Student: The target is Archease from Heimdallarchaeum.

Target sequence: MGNYRLLENETTGDFAFEAYGSSLEELFKYAGLATMSAMVDLSQLQGKQEYSFEIESPNLNMLFYEFLSELIFVKDVKMVFFTDFEIQIRENSGYKLHCKAKTTPIDNLKQDHFTDVKAATMHHLIVEKQGEQWYCKAILDL

Starting binder sequence: MEEEIEEVRKMLKIIKKEVYEKKIDPKEILESAIELYKELKKNHPKLAFIISYFIRELRDMAEYMERKEKKKQ

A model of the two together, with the target as the first chain:
């Protein structure tokens, strides 16, 4: 059972979220959705095009940081938001992630005002297993 | 320019992996990255943007690694 929620922050410059998933792939999917939801109403995203990427990292925390960072970077360079994440994660002397997701050009959206996420941060960033599910937390720099 | 941007991004991802694996000290490459940004910003703004983002990532990684790395005494 996966989900995410945005956490109340004490500063105007940051937003935090938590996410849960029954697998790492589900966890990363909801974390990606959490990141997009900080900027846009997800119901507005129609998924017109597709974007794929791969990440290799020595541990889960760095894999997670690089995943969020890739989404934010592509948002800035290609001016798109992501949905419909399809993620595969393999562990073999580290971690390899492959992600395929749908993209929606920001210019195609009816929403006039977007909070802009500038970066993910490593501050308080964590990925860990809690009982039968996976948990993550991240802070987004606005 | 789009092809060149993707090639640069691939190279930077390799460098970040080597930084995290402690094969490269992020502080050693930060100075070079800053000089490259300064060189690029007037004539190659998209590449300059990519390098500036990479600089931010390196700083964050350096701070994270310092906090996690207690002294090896």

All the structures and binding effects we discuss are computed predictions, not measurements.

What does R9K+K17A+F49M do to the binder?

Tutor: It is expected to reduce affinity. Neither this candidate nor the start has a reliable placement on the target, so contacts cannot explain why. The start remains the current lead.

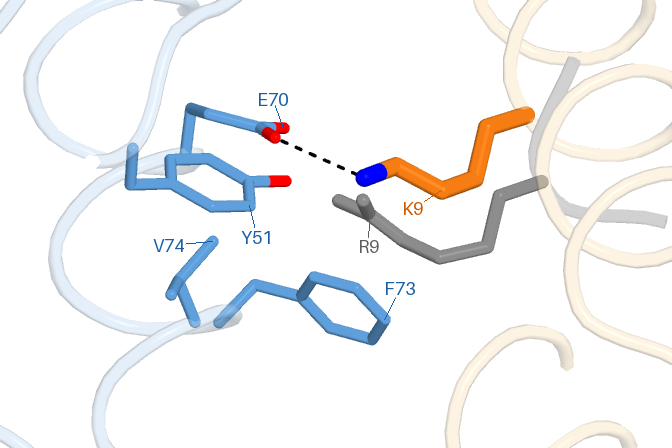
R9K beside target Glu70 and Phe73, with the old side chain gray, the new one orange and target residues blue. Each close-up shows one of several predicted models, with close polar atoms joined by dashes; the discussion ignores those that don't recur across predictions.

Student: What about K13R+R56W+M61F?

Tutor: Predicted affinity decreases, and the edits are dropped. With an arginine added to helix 1 and two aromatic rings to helix 3, the binder still has no dependable pose to interpret.

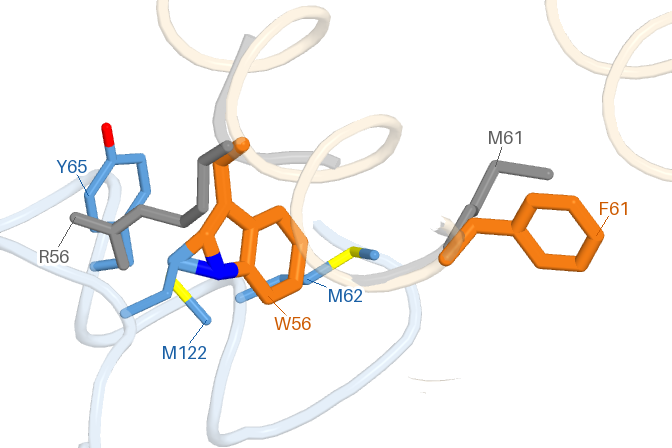
R56W+M61F near target Met62, Tyr65 and Met122, with the old binder laid onto the new pose.

Student: And K17A by itself?

Tutor: That is expected to enhance affinity greatly. The binder now docks convincingly, with Ala17 on helix 1 against target Pro58. A methyl group probably suits the proline ring better than a long, charged lysine, although that was not enough alongside R9K+F49M. This becomes the current lead.

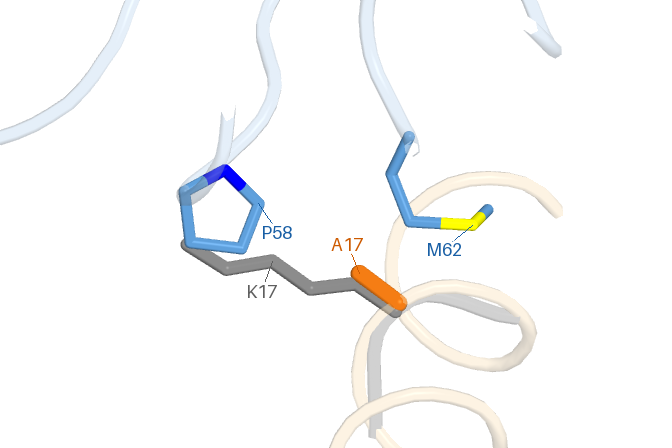
K17A near target Pro58 and Met62, with the old binder laid onto the new pose.

Student: How does R9M fare?

Tutor: Predicted affinity falls sharply, so Arg9 stays. This helix 1 residue forms a salt bridge with target Glu70 and rests against Phe73, whereas with methionine the pose is uncertain. Methionine is long but uncharged, which suggests that the charge matters.

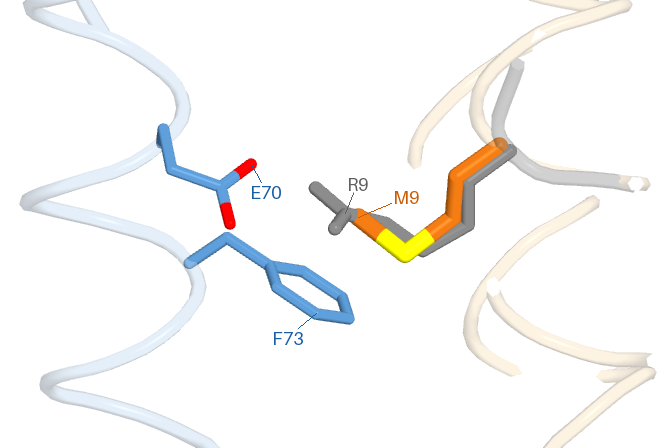
R9M overlaid on the earlier pose, beside target Glu70 and Phe73.

Student: What happens with K13R alone?

Tutor: It is predicted to be very helpful, and joins the current lead. On helix 1, Lys13 already touches target Glu66 and pairs with Glu70. Arginine keeps both contacts and also reaches target Ile55, perhaps because it is longer with a broader tip. Elsewhere, binder Tyr53 gains packing and a hydrogen bond with target Asp76, while binder Glu21 leaves target Pro58.

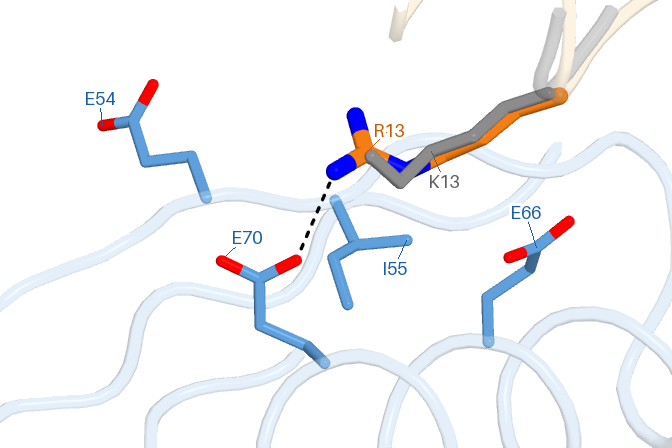
K13R among target Ile55, Glu66 and Glu70.

Student: And R13Y at the same position?

Tutor: It is expected to reduce affinity greatly, and we keep Arg13. The docking becomes unreliable. Tyrosine offers bulk, but presumably that cannot replace the salt bridge to target Glu70.

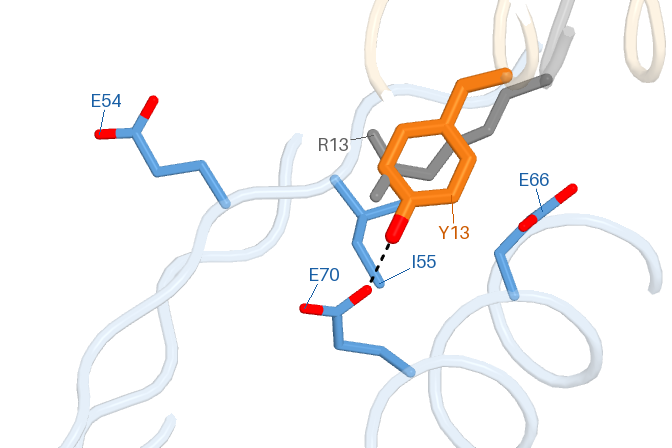
R13Y with target Ile55, Glu66 and Glu70.

Student: What does D60N do on helix 3?

Tutor: It is predicted to be harmful, so Asp60 stays. The aspartate lies against target Thr121 and hydrogen-bonds to the backbone of Met122, while asparagine holds no lasting contact. A charged carboxylate may be the better acceptor here. Binder Tyr53 also loses its hold on target Asp76, though binder Glu57 gains a hydrogen bond to target Tyr65.

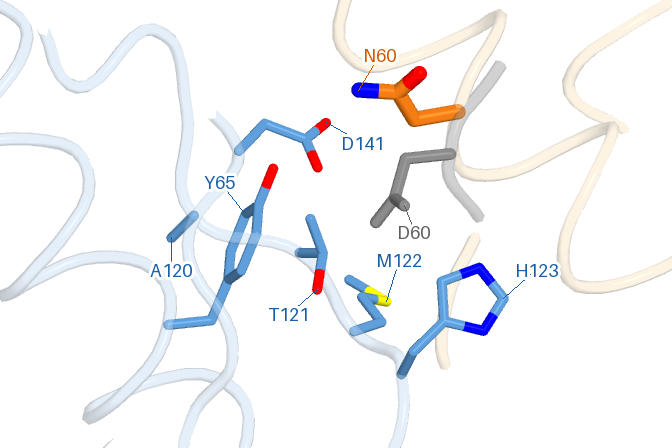
D60N near target Tyr65, Thr121 and Met122.

Student: How about R13E?

Tutor: Predicted affinity decreases steeply, and the edit is discarded. No trustworthy pose remains. Glutamate would put a negative charge beside target Glu66 and Glu70, probably turning attraction into repulsion.

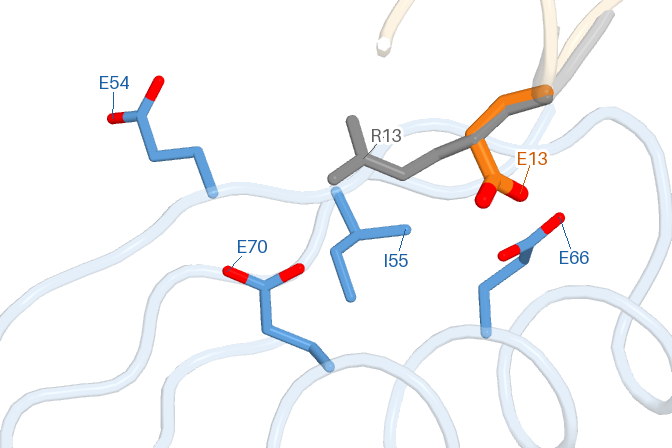
R13E overlaid on the earlier pose, near target Glu66 and Glu70.

Student: What comes of Y20E+F49K?

Tutor: The pair is predicted to be very harmful and is left behind. In the current lead, Tyr20 on helix 1 covers target Asn59, Asn61, Met62 and Met122, hydrogen-bonding to Asn61. Binder Phe49 on helix 3 meets target Phe73 and Val77. The candidate has no clear placement. Charges plausibly suit these largely nonpolar contacts poorly, but neither edit can be blamed alone.

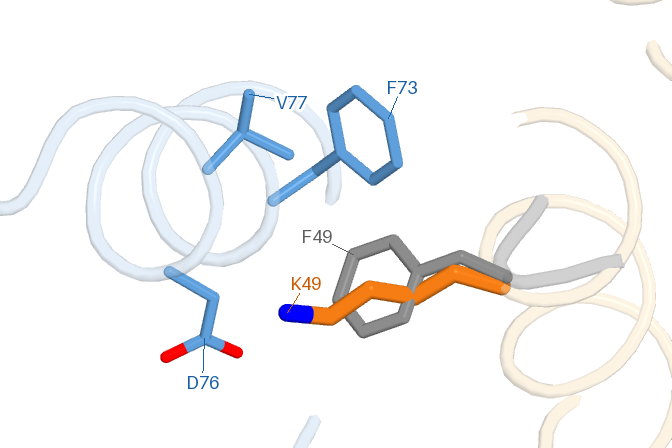
F49K overlaid on the earlier pose, near target Phe73, Asp76 and Val77.

Student: And R13D?

Tutor: Predicted affinity drops greatly, so Arg13 is retained. The pose is again uncertain. Aspartate would bring a negative charge toward target Glu70, and it is probably too short to reach Ile55 as arginine does.

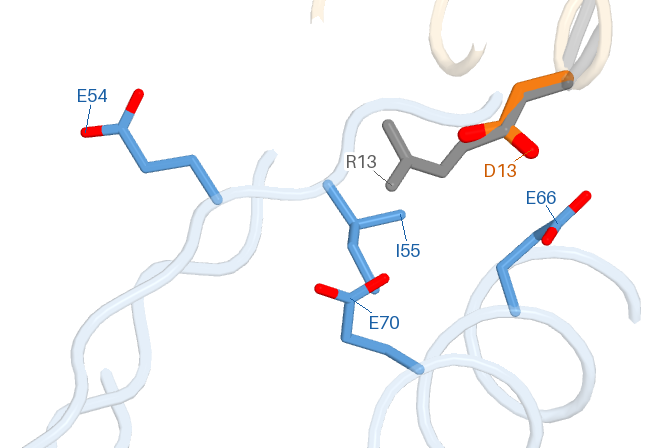
R13D overlaid on the earlier pose, near target Ile55, Glu66 and Glu70.

Student: What is the effect of E57N+E63S?

Tutor: These helix 3 edits are expected to enhance affinity, and both enter the current lead. Binder Glu57 sits near the like charge of target Glu66; neutral Asn57 instead lies against target Tyr65 and hydrogen-bonds to it. Binder Glu63 only grazes target His123, whereas Ser63 makes a hydrogen bond there. Binder Asp60 also gains one to target Tyr65. Less repulsion and new bonds may both help, but the edits' shares are unknown.

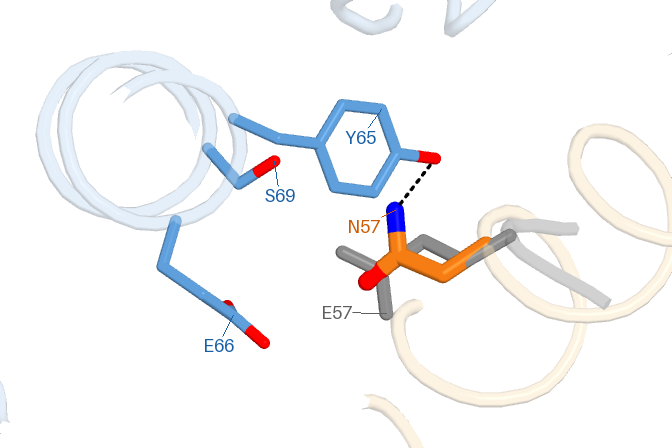
E57N beside target Tyr65, Glu66 and Ser69.

Student: What about R9K on its own?

Tutor: It is predicted to be harmless, with no clear gain, so the current lead stands. Lysine preserves the salt bridge to target Glu70 and the contact with Phe73. Set beside R9M, this suggests that either positive side chain will serve.

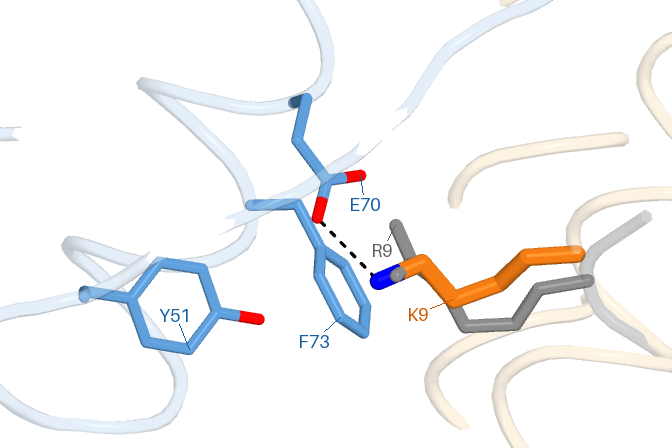
R9K with target Tyr51, Glu70 and Phe73.

Student: How does R56W+D60Q turn out?

Tutor: It is expected to reduce affinity substantially and is not kept. Binder Arg56 hydrogen-bonds to the backbone of target Lys118, and tryptophan trades that for packing against Ala119. Binder Gln60 retains the contacts with target Thr121 and Met122 but loses the bond to Tyr65. Binder Phe49 also parts from target Val77, and binder Tyr53 loses its contact with target Phe73 and its bond to Asp76. The bulkier pair may shift helix 3, though the individual effects are unresolved.

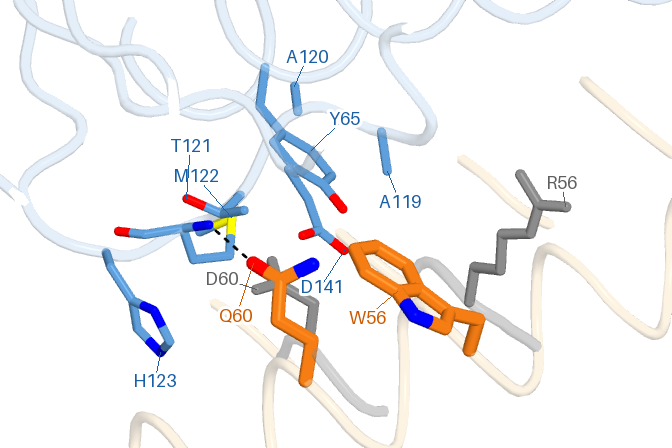
R56W+D60Q near target Tyr65, Ala119, Thr121 and Met122.

Student: And R9K+I24L?

Tutor: Predicted affinity is about unchanged, and this candidate is not adopted. Lys9 again matches arginine's contacts with target Glu70 and Phe73. Binder position 24 lies in a loop, where neither isoleucine nor leucine consistently touches the target.

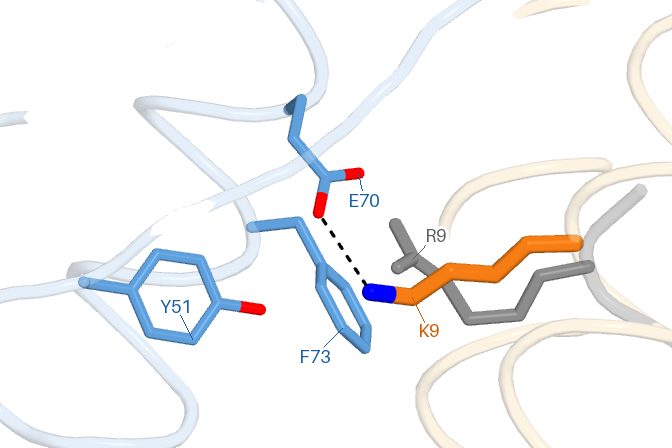
R9K next to target Tyr51, Glu70 and Phe73.

Student: What does R13K+Y20H+Y64V give?

Tutor: A large decrease in predicted affinity, so none is carried forward. In the current lead, Arg13 reaches target Ile55, Tyr20 covers target Asn59, Met62 and Met122, and Tyr64 on helix 3 meets target Met122 and His123. With three smaller side chains, the docking is doubtful, possibly through lost packing. R13K undoes an earlier gain and probably contributes, but the other two cannot be judged separately.

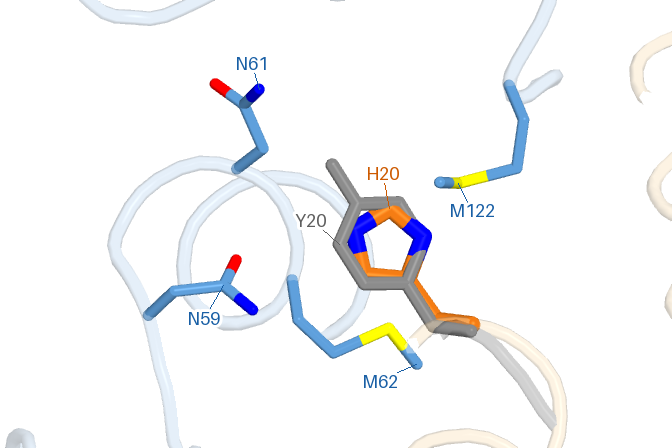
Y20H among target Asn59, Asn61, Met62 and Met122.

Student: How about R9K+F49V+I50V?

Tutor: Predicted affinity increases, making this the current lead. Lys9 keeps arginine's contacts, and Val50 on helix 3 touches target Phe73 as isoleucine does. Binder Phe49 lies against target Phe73, Asp76 and Val77, but Val49 merely brushes Phe73 and Val77. Binder Glu6 also comes near the like charge of target Glu70. These contacts do not explain the gain. Since R9K alone is neutral, the valines or the combination may be responsible.

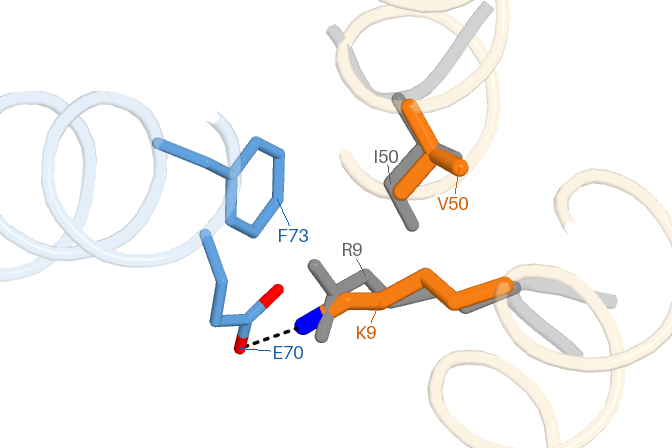
R9K+I50V beside target Glu70 and Phe73.

Student: And M61I?

Tutor: It is predicted to be harmless but no real help, so Met61 stays. Both side chains reach from helix 3 to target Met62 and Tyr65, suggesting that either hydrophobic shape fits. Binder Glu21 regains contact with target Pro58, without evident benefit.

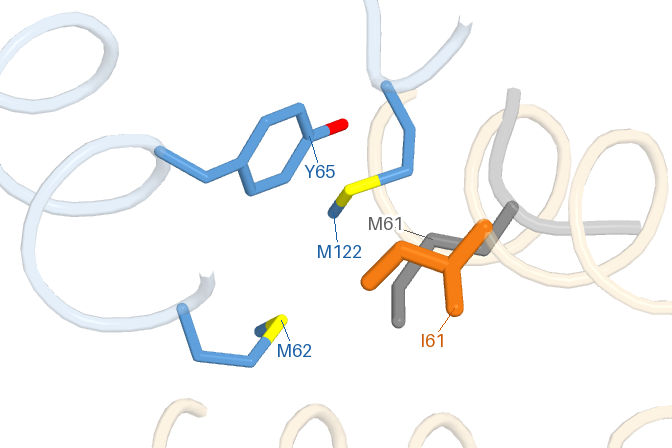
M61I near target Met62, Tyr65 and Met122.

Student: Which design comes out best overall?

Tutor: The one carrying R9K+K13R+K17A+F49V+I50V+E57N+E63S. Its interface is confidently modelled, and its predicted affinity is far above that of the start.

Its sequence is: MEEEIEEVKKMLRIIKAEVYEKKIDPKEILESAIELYKELKKNHPKLAVVISYFIRNLRDMASYMERKEKKKQ

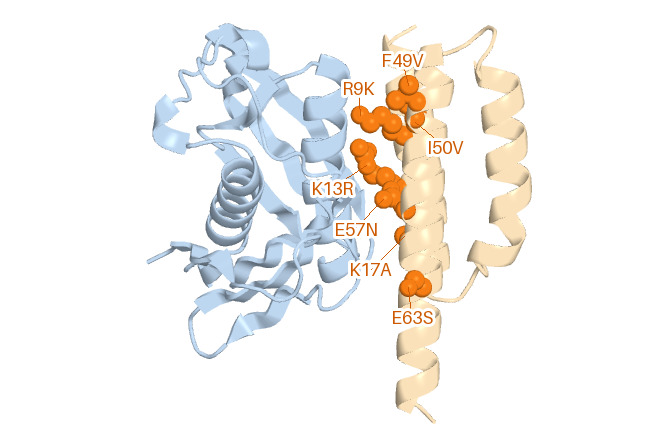
The whole final complex, with the target pale blue, the binder pale orange and side chains that differ from the start as orange spheres.

Student: So what does this target want from a binder?

Tutor: On helix 1, the predictions favor positive charges facing target Glu66 and Glu70: arginine at 13 and either lysine or arginine at 9, with Lys16 adding a salt bridge to Glu66. They also favor a small alanine at 17 against target Pro58.

On helix 3, they favor aspartate at 60 for the backbone of target Met122, and accept methionine or isoleucine at 61. Neutral, polar Asn57 and Ser63 are supported only as a pair, and the valines at 49 and 50 only together with Lys9. Binder Tyr20 and Tyr64 cover target Met122, and binder Arg56 bonds to the target backbone. All three seem worth keeping, though they are changed only in combinations. Binder Tyr53 against target Phe73 and Asp76, and binder Arg67 against target His123, are supported by modelled contacts alone.

The predictions argue against removing the positive charge at 9 or 13, placing acids beside the target's glutamates, swapping Asp60 for asparagine, putting charges at both 20 and 49, and enlarging 56 and 60 together.